# Nanobody substitutions against a Sinomonas alkylmercury lyase

The nanobody covers a patch of Sinomonas alkylmercury lyase made mostly of loops, with a short stretch of helix alongside. All structures and binding effects here come from computation, and none has been measured.

Target: MRFPPTIHVLYIEDCPNWEGALRLARDAAWSAGAAEVDVLATEVSTPQQAAQLGFAGSPTILVAGRDPFPGVRSPALKCRVFQTSGGPSGLPDRGQLVQAIRTAIAA

Starting nanobody: EVQLVESGGGLVQAGGSLRLFCAASGFTVSRYWMAWLRQAPGKRREWVALIITDGDTHYADSVKDRFTISRDNAKNTVSLQMNSLKPEDTAIYFCARWDDGGPSLWGQGTQVTVSS

Predicted complex (target, then binder):
């Protein structure tokens, strides 16, 4: 790979989980061996912007432009609930995110 | 000072109903994900119901369609309506504030006992 993959966190300010998503993304990148990856954050303010960016609720975490957590996508400016083995969560499973980043590096 | 106080627990016969209340002080409940958890004797504390900041609700499979979580922003309270109660619902019920990693603040709990 010529560049490490970009990780992009899309969020709305009123949802509480976006700062945690940034921390999770940076930790997952480090664990995946991509410690120098850029983790970018973009606030989504309109449904039009949400559609253009591929927003699926706050937070949306894109690894190399793709959301590794397929589920019910909505362009609505709403909070996202991830289903994990421990129940509902405001953040996705860390191990799945690490694996998504590793897969992107290998490509 | 941040505090959660649960109330409304008691003894009820199977098939009955009970409503729990959670009063919050020191923060605004509508700005946080709020949950009910329960702990049965000898078991780990488990998630029961969740209300998130936009008002959407989520339930554990064991209580779905029987329990309803709701929020009263004017009173700064969260409540849990429990219908069709079963003996296995016997537990201490806790109101919790949910942070990034899950519930992080809860009260002392209120006992619910469902007799057969």
């Amino acid at each position: 790979m010529r560049f490490p993959p970009t990780i992009h966190v899309l969020y709305i300010e009123d949802c509480p989980n976006w700062e945690g998503a940034l921390r999770l993304a940076r930790d997952a990148a480090w664990s995946a061996g991509a410690a120098e990856v850029d983790v970018l954050a973009t606030e989504v303010s309109t449904p039009q912007q949400a559609a253009q960016l591929g927003f699926a609720g706050s937070p949306t975490i894109l690894v190399a432009g793709r959301d590794p957590f397929p589920g019910v996508r909505s362009p609505a400016l709403k909070c996202r609930v991830f289903q994990t083995s421990g129940g509902p969560s405001g953040l996705p499973d860390r191990g799945q995110l690490v694996q998504a980043i590793r897969t992107a590096i290998a490509a | 000072e941040v505090q959660l106080v649960e109330s409304g627990g008691g003894l009820v016969q199977a098939g009955g109903s009970l409503r729990l209340f959670c009063a919050a002080s020191g923060f605004t409940v509508s700005r946080y994900w709020m949950a009910w958890l329960r702990q049965a004797p000898g078991k780990r504390r488990e998630w029961v119901a969740l209300i998130i900041t936009d008002g959407d609700t989520h339930y554990a499979d064991s209580v779905k369609d029987r329990f309803t979580i709701s929020r009263d922003n004017a009173k700064n309270t969260v409540s849990l309506q429990m219908n069709s109660l079963k003996p296995e619902d016997t537990a201490i019920y806790f109101c919790a504030r949910w942070d990034d990693g899950g519930p992080s603040l809860w009260g002392q709990g209120t006992q619910v006992t469902v007799s057969s």

The patch comprises target residues D14 to N17, K78 to V81 and P88 to L91, plus helical G20 and R23. Numbering is sequential along each chain and follows no antibody scheme. Each mutant is made from the current lead, initially the starting nanobody, and substitutions always refer to the binder.

## T53S+D54Y

In CDR2, T53 rests on target P16, while D54 grazes target K78 and C79. Compared with the lead, this mutant shows a predicted loss of affinity. No reliable pose emerges. Losing threonine's methyl or adding a bulky ring could each be responsible.

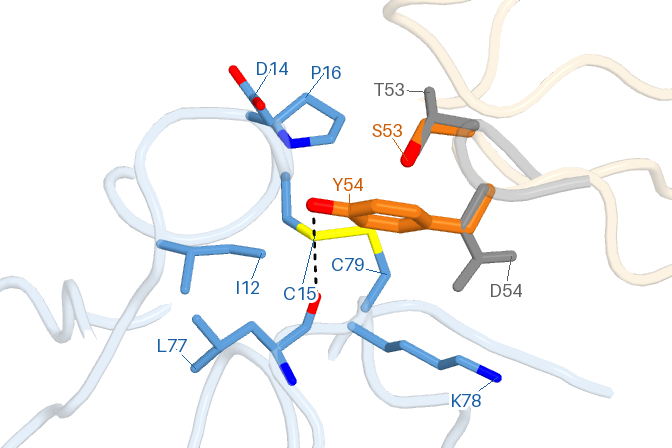
T53S+D54Y near target P16, K78 and C79, with old side chains gray, new ones orange and target residues blue. Throughout, dashed lines are the polar contacts of just the one model drawn; the description keeps to bonds found in a majority of the models.

## W33Y+D54T+H58Y

CDR1's W33 lies against target P16, V81, S89 and G90. Binder D54 skims target K78 and C79, and binder H58 touches target V81. These substitutions cost predicted affinity, and the binding mode becomes uncertain. Tyrosine may bridge the loops less well than tryptophan, but its effect isn't isolated.

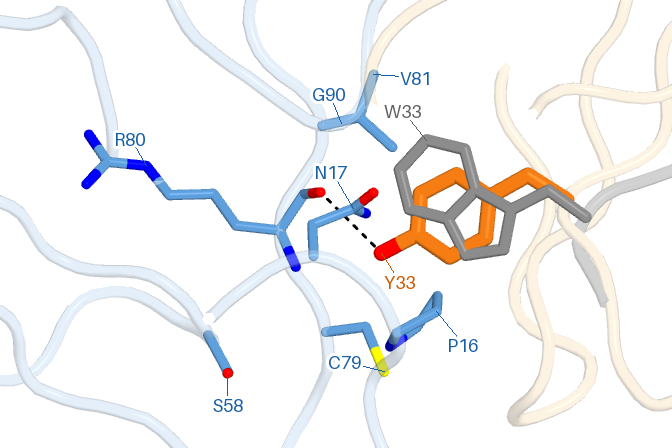
W33Y beside target P16, C79, R80, V81 and G90.

## L50F+D100A

L50 in CDR2 contacts target P88. D100 in CDR3 forms a salt bridge with target R23 and leans on target L91. With both replaced, modelled binding is weaker than the lead's. The complex can't be placed confidently, and either added bulk or lost charge could be the cause.

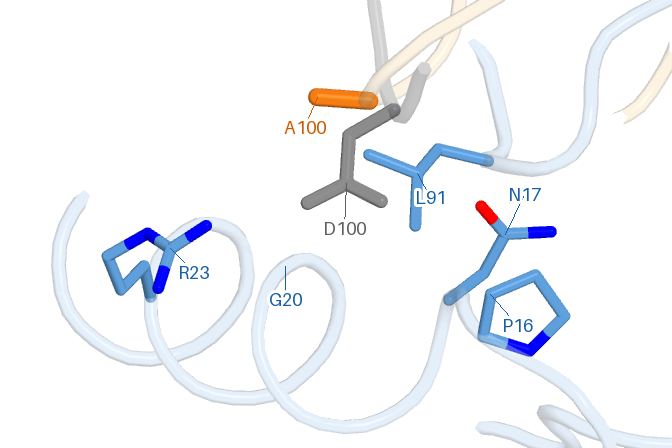
D100A near target N17, G20, R23 and L91.

## D56N+H58L

In CDR2, D56 pairs with target K78 and H58 sits against target V81. This mutant likely ranks alongside the lead, which stays unchanged. N56 has no lasting contact, L58 still meets V81, and binder G101 gains a backbone hydrogen bond to target S89. The salt bridge may be dispensable, or its loss may be offset.

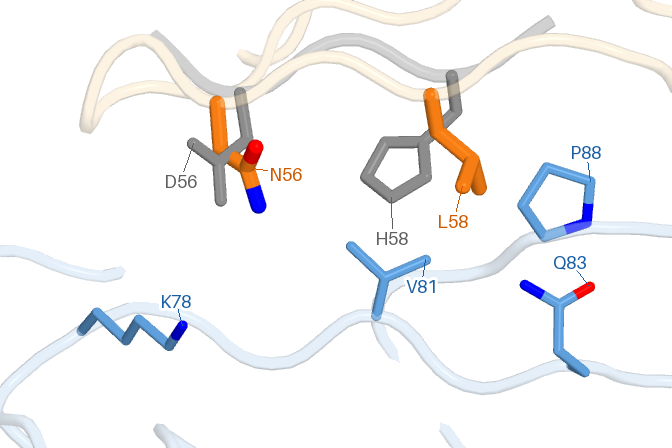
D56N+H58L near target K78, V81, Q83 and P88.

## L50F

Here only L50, against target P88, changes. L50F appears to impair predicted binding and leaves no convincing pose. The ring is probably too large for this spot, which could account for the L50F+D100A result without implicating alanine.

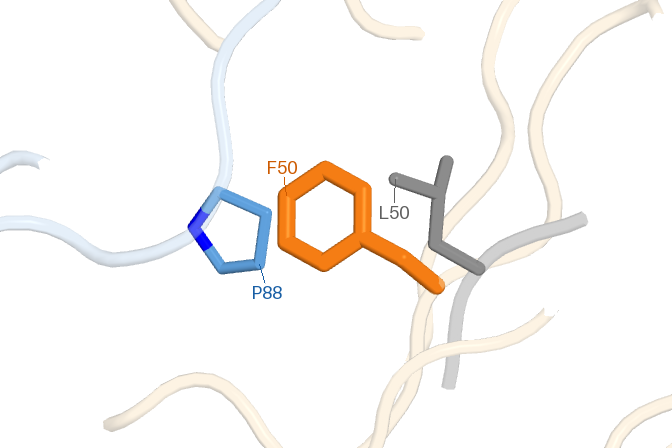
L50F beside target P88.

## I52V

CDR2's I52 nestles against target V81. Relative to the lead, the valine mutant shows a computed gain in affinity and becomes the new lead.

V52 itself only brushes V81, but its neighbors gain: binder W33 reaches target C79, binder T53 hydrogen-bonds to the backbone of target D14, and binder D54 settles against target K78. Trimming one carbon seems to let the surrounding loops seat more closely.

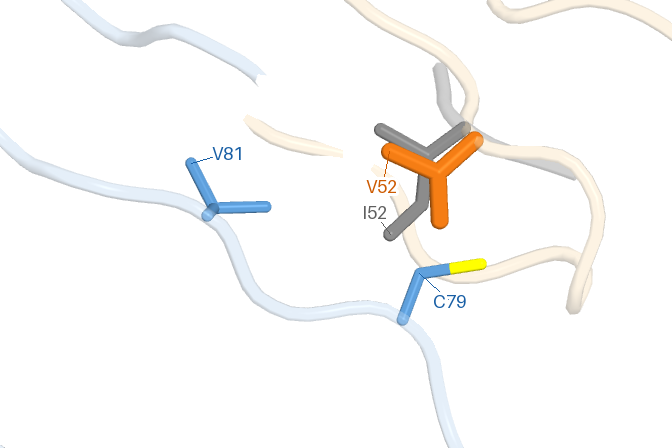
I52V near target C79 and V81.

## V52N+D54R+D56E

V52 lightly touches target V81. Binder D54 lies against target K78 and C79, hydrogen-bonding to the latter's backbone, while binder D56 holds the K78 salt bridge. As a result of these substitutions, much predicted affinity is lost, along with any dependable pose. Arginine beside a lysine may be repulsive, though the other changes could also contribute.

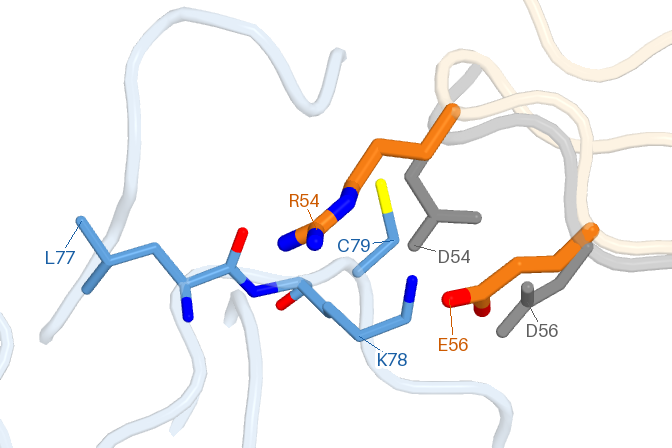
D54R+D56E overlaid on the lead's pose, near target L77, K78 and C79.

## D54L

This replaces only D54, which touches target K78 and bonds to the target C79 backbone. With leucine in place, predicted binding is weaker than the lead's.

L54 contacts target C15, K78 and C79, but its side chain cannot hydrogen-bond. The binder also loses the D56 salt bridge, W98's contact with target S89 and G101's bond to target N17. Extra hydrophobic contact apparently can't replace a polar anchor.

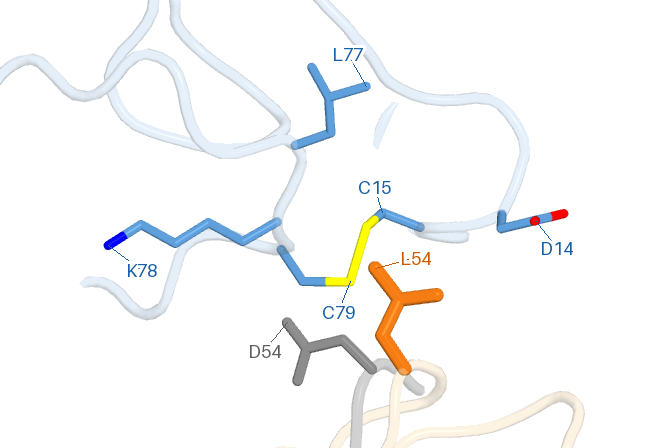
D54L among target D14, C15, K78 and C79.

## L50I

In the current lead, L50 only just reaches target P88. The isoleucine mutant is expected to rank level with the lead and isn't kept.

I50 meets P88 more fully, binder W98 bonds to the P88 backbone, and binder D100 touches target L91. However, the salt bridge to target R23 disappears, as do the binder W33 and W98 contacts with target R80 and S89, respectively. The gains and losses seem to cancel.

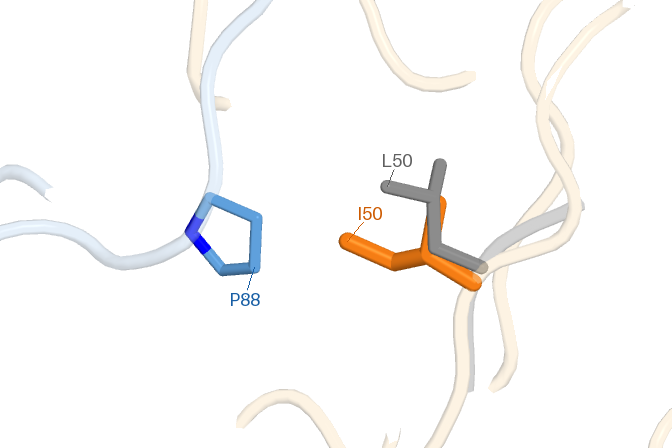
L50I beside target P88.

## R31F+G101H

CDR1's R31 grazes target P16, while the backbone of CDR3's G101 hydrogen-bonds to target N17, S89 and G90. The pair appears to weaken modelled binding.

F31 finds no stable partner, and H101 merely skims target S89 and L91. Binder D100 gains target L91, but binder W33 and W98 lose target R80 and S89, respectively. The missing backbone bonds may matter, though neither substitution is tested alone.

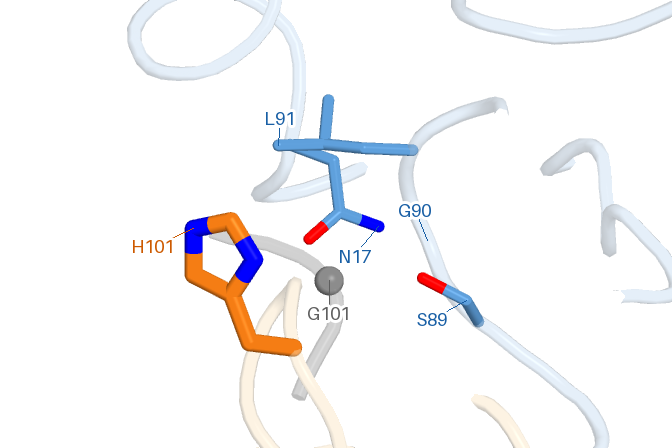
G101H near target N17, S89, G90 and L91.

## D100N+G101T

D100 pairs with target R23, and G101 supplies backbone bonds to target N17, S89 and G90. Against the lead, this mutant shows higher predicted affinity, so both substitutions carry forward.

The salt bridge is gone, as is binder W98's contact with target S89. The N100 backbone now bonds to N17 and G90, and both new residues rest on target L91. CDR3 apparently shifts its anchoring by one residue while covering a hydrophobic side chain.

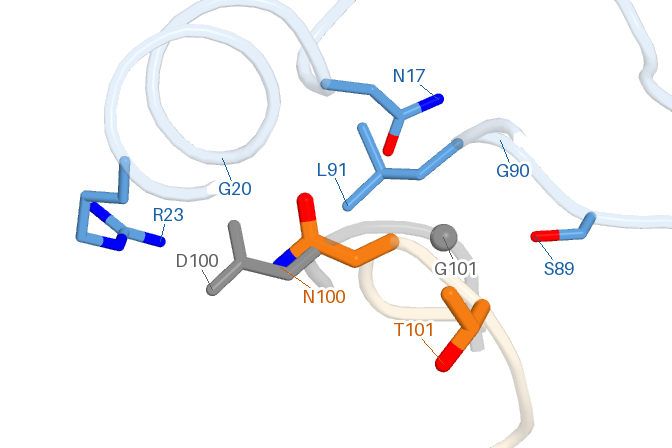
D100N+G101T near target N17, R23, G90 and L91.

## R31H

R31 makes only glancing contact with target P16. With histidine here, computed affinity is neither gained nor lost, and the lead stands. H31 is just as marginal, suggesting a peripheral position.

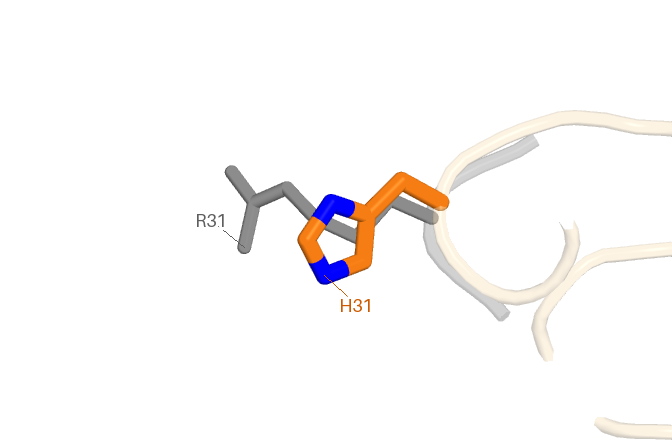
R31H, with no target residue close enough to be drawn.

## L50N+T53L

L50 contacts target P88, while T53 touches target P16 and bonds to the target D14 backbone. With these substitutions, predicted binding is far weaker than the lead's, and no trustworthy pose remains. Asparagine makes a nonpolar contact polar and leucine removes a hydroxyl, so both are plausible causes.

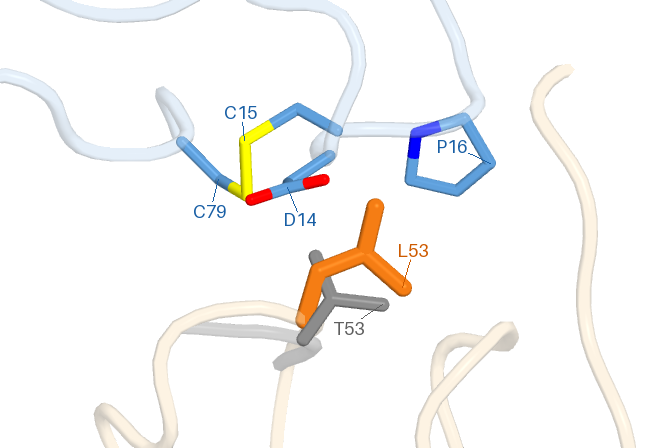
T53L overlaid on the lead's pose, near target D14, C15 and P16.

## L50N+V52I

L50 sits against target P88, and V52 brushes target C79 and V81. This mutant likely ranks far below the lead, with its placement unresolved. Restoring isoleucine undoes an earlier gain, but L50N is shared with the previous large drop, so polarity beside P88 is also suspect.

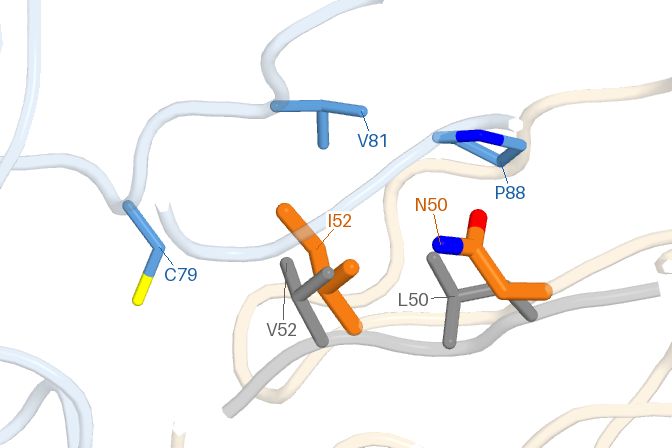
L50N+V52I near target C79, V81 and P88.

## T101E

T101 lies against target L91. Glutamate here appears to reduce predicted affinity.

E101 gives up L91 and only grazes target R23. Binder N100 now touches target N17 but loses its backbone bonds to N17 and target G90, and binder D54 loses packing against target C79. The charged side chain may pull CDR3 out of position without earning a salt bridge.

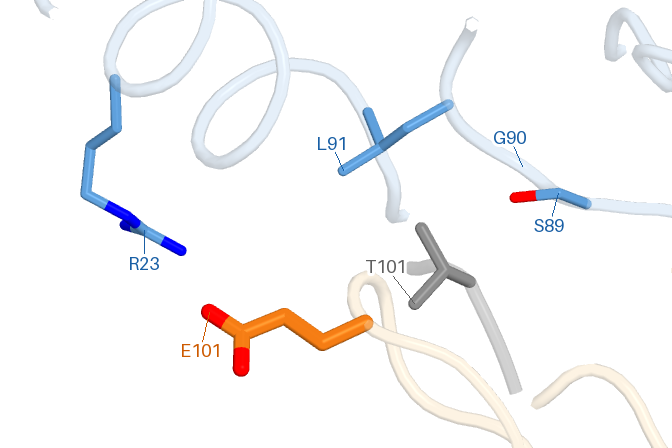
T101E near target R23, G90 and L91.

## V52A+H58K

V52 skims target C79 and V81, and H58 also contacts V81. Compared with the lead, the mutant shows a large predicted loss of affinity and no settled pose. Alanine may be too small, or lysine's charge may suit the nonpolar V81 poorly.

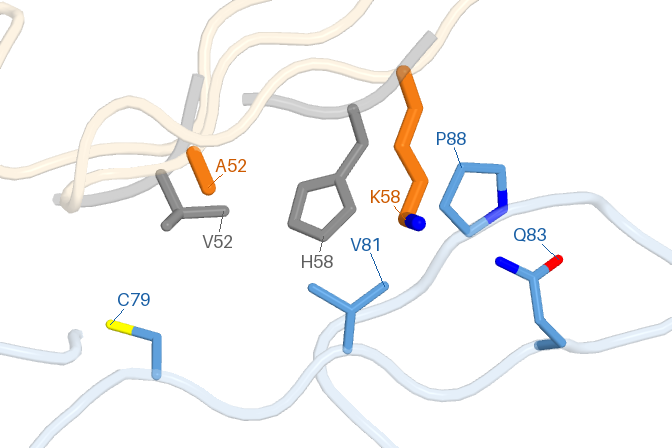
V52A+H58K near target C79, V81 and P88.

## W98I

CDR3's W98 rests on target P88. As a result of W98I, modelled affinity falls sharply, and the binding mode is unclear. In this background, the large ring may support the P88 contact or the loop's shape.

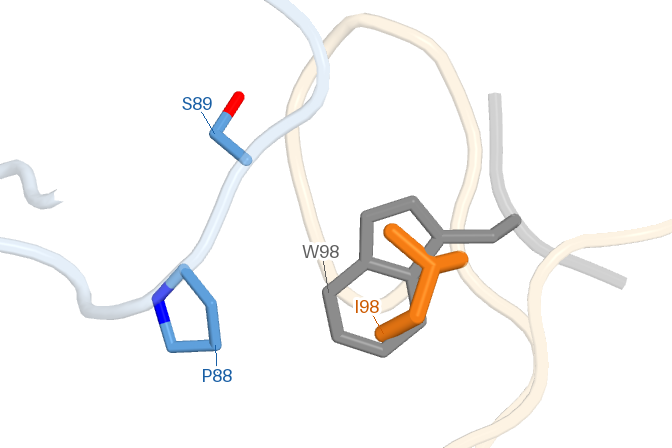
W98I near target P88 and S89.

## H58Y+W98I+D99E

H58 touches target V81, W98 touches target P88, and CDR3's D99 has no persistent partner. With all three replaced, predicted binding is stronger, making this the current lead.

Y58 retains V81, which binder L50 now also reaches. I98 has no consistent contact, and E99 brushes target N17. Better coverage of V81 may help, but the contacts don't explain why W98I, so costly alone, is tolerated here. H58Y also appeared in an earlier, weaker mutant, so the credit belongs to the combination.

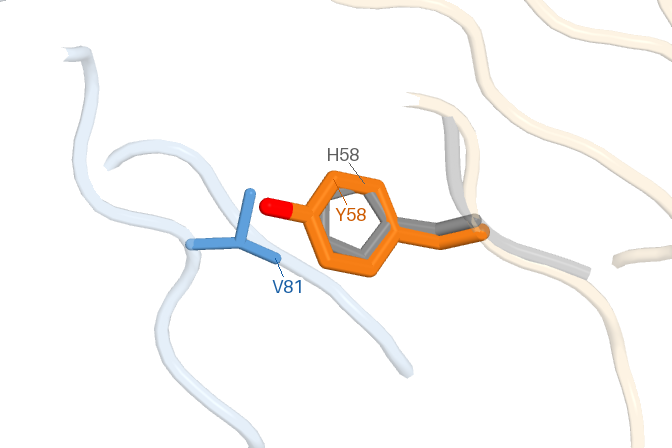
H58Y beside target V81.

## R31N+T53K

R31 just reaches target P16, while T53 lies on P16 and bonds to the target D14 backbone. This mutant is expected to rank far below the lead and yields no credible pose. Since position 31 tolerated histidine, replacing the compact threonine with a long lysine is the likelier cause.

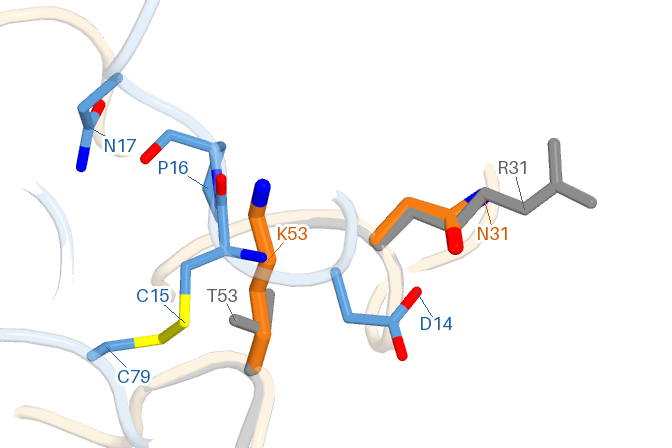
R31N+T53K overlaid on the lead's pose, near target D14, P16 and N17.

## What this target wants from a binder

The best design carries I52V+H58Y+W98I+D99E+D100N+G101T. It has a confidently modelled interface and is predicted to bind far better than the starting nanobody.

Final nanobody: EVQLVESGGGLVQAGGSLRLFCAASGFTVSRYWMAWLRQAPGKRREWVALIVTDGDTYYADSVKDRFTISRDNAKNTVSLQMNSLKPEDTAIYFCARIENTGPSLWGQGTQVTVSS

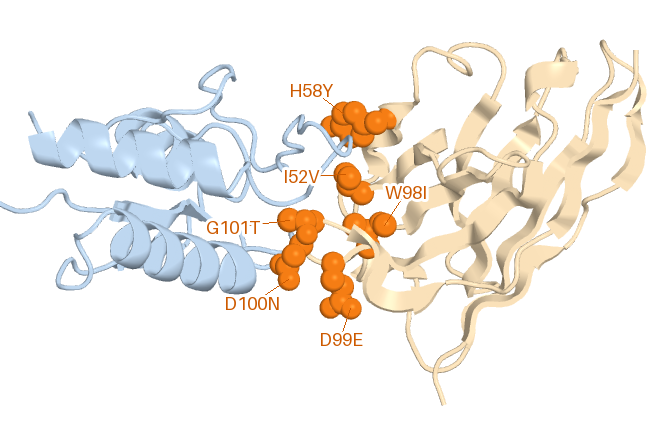
The final complex, with the target pale blue, the binder pale orange and side chains that differ from the start as orange spheres.

The predictions favor a close-fitting hydrophobic center. Binder W33 spans target P16, C79 to V81, S89 and G90, while framework W47 covers target P88. Binder position 50 suits leucine or isoleucine, position 52 suits valine, and Y58 helps cover target V81.

Around that center, they favor small polar side chains and backbone hydrogen bonds. Binder T53 and D54 engage the backbones of target D14 and C79. Binder N100 anchors to target N17 and G90 and joins T101 against target L91. Salt bridges seem less important: binder D56 keeps its pairing with target K78, but the one to target R23 is absent.

In the binder, the predictions argue against phenylalanine at 50, leucine at 54, glutamate at 101 and W98I on its own. Asparagine at 50 and larger side chains at 53 also look unfavorable, though these were only tried alongside other substitutions.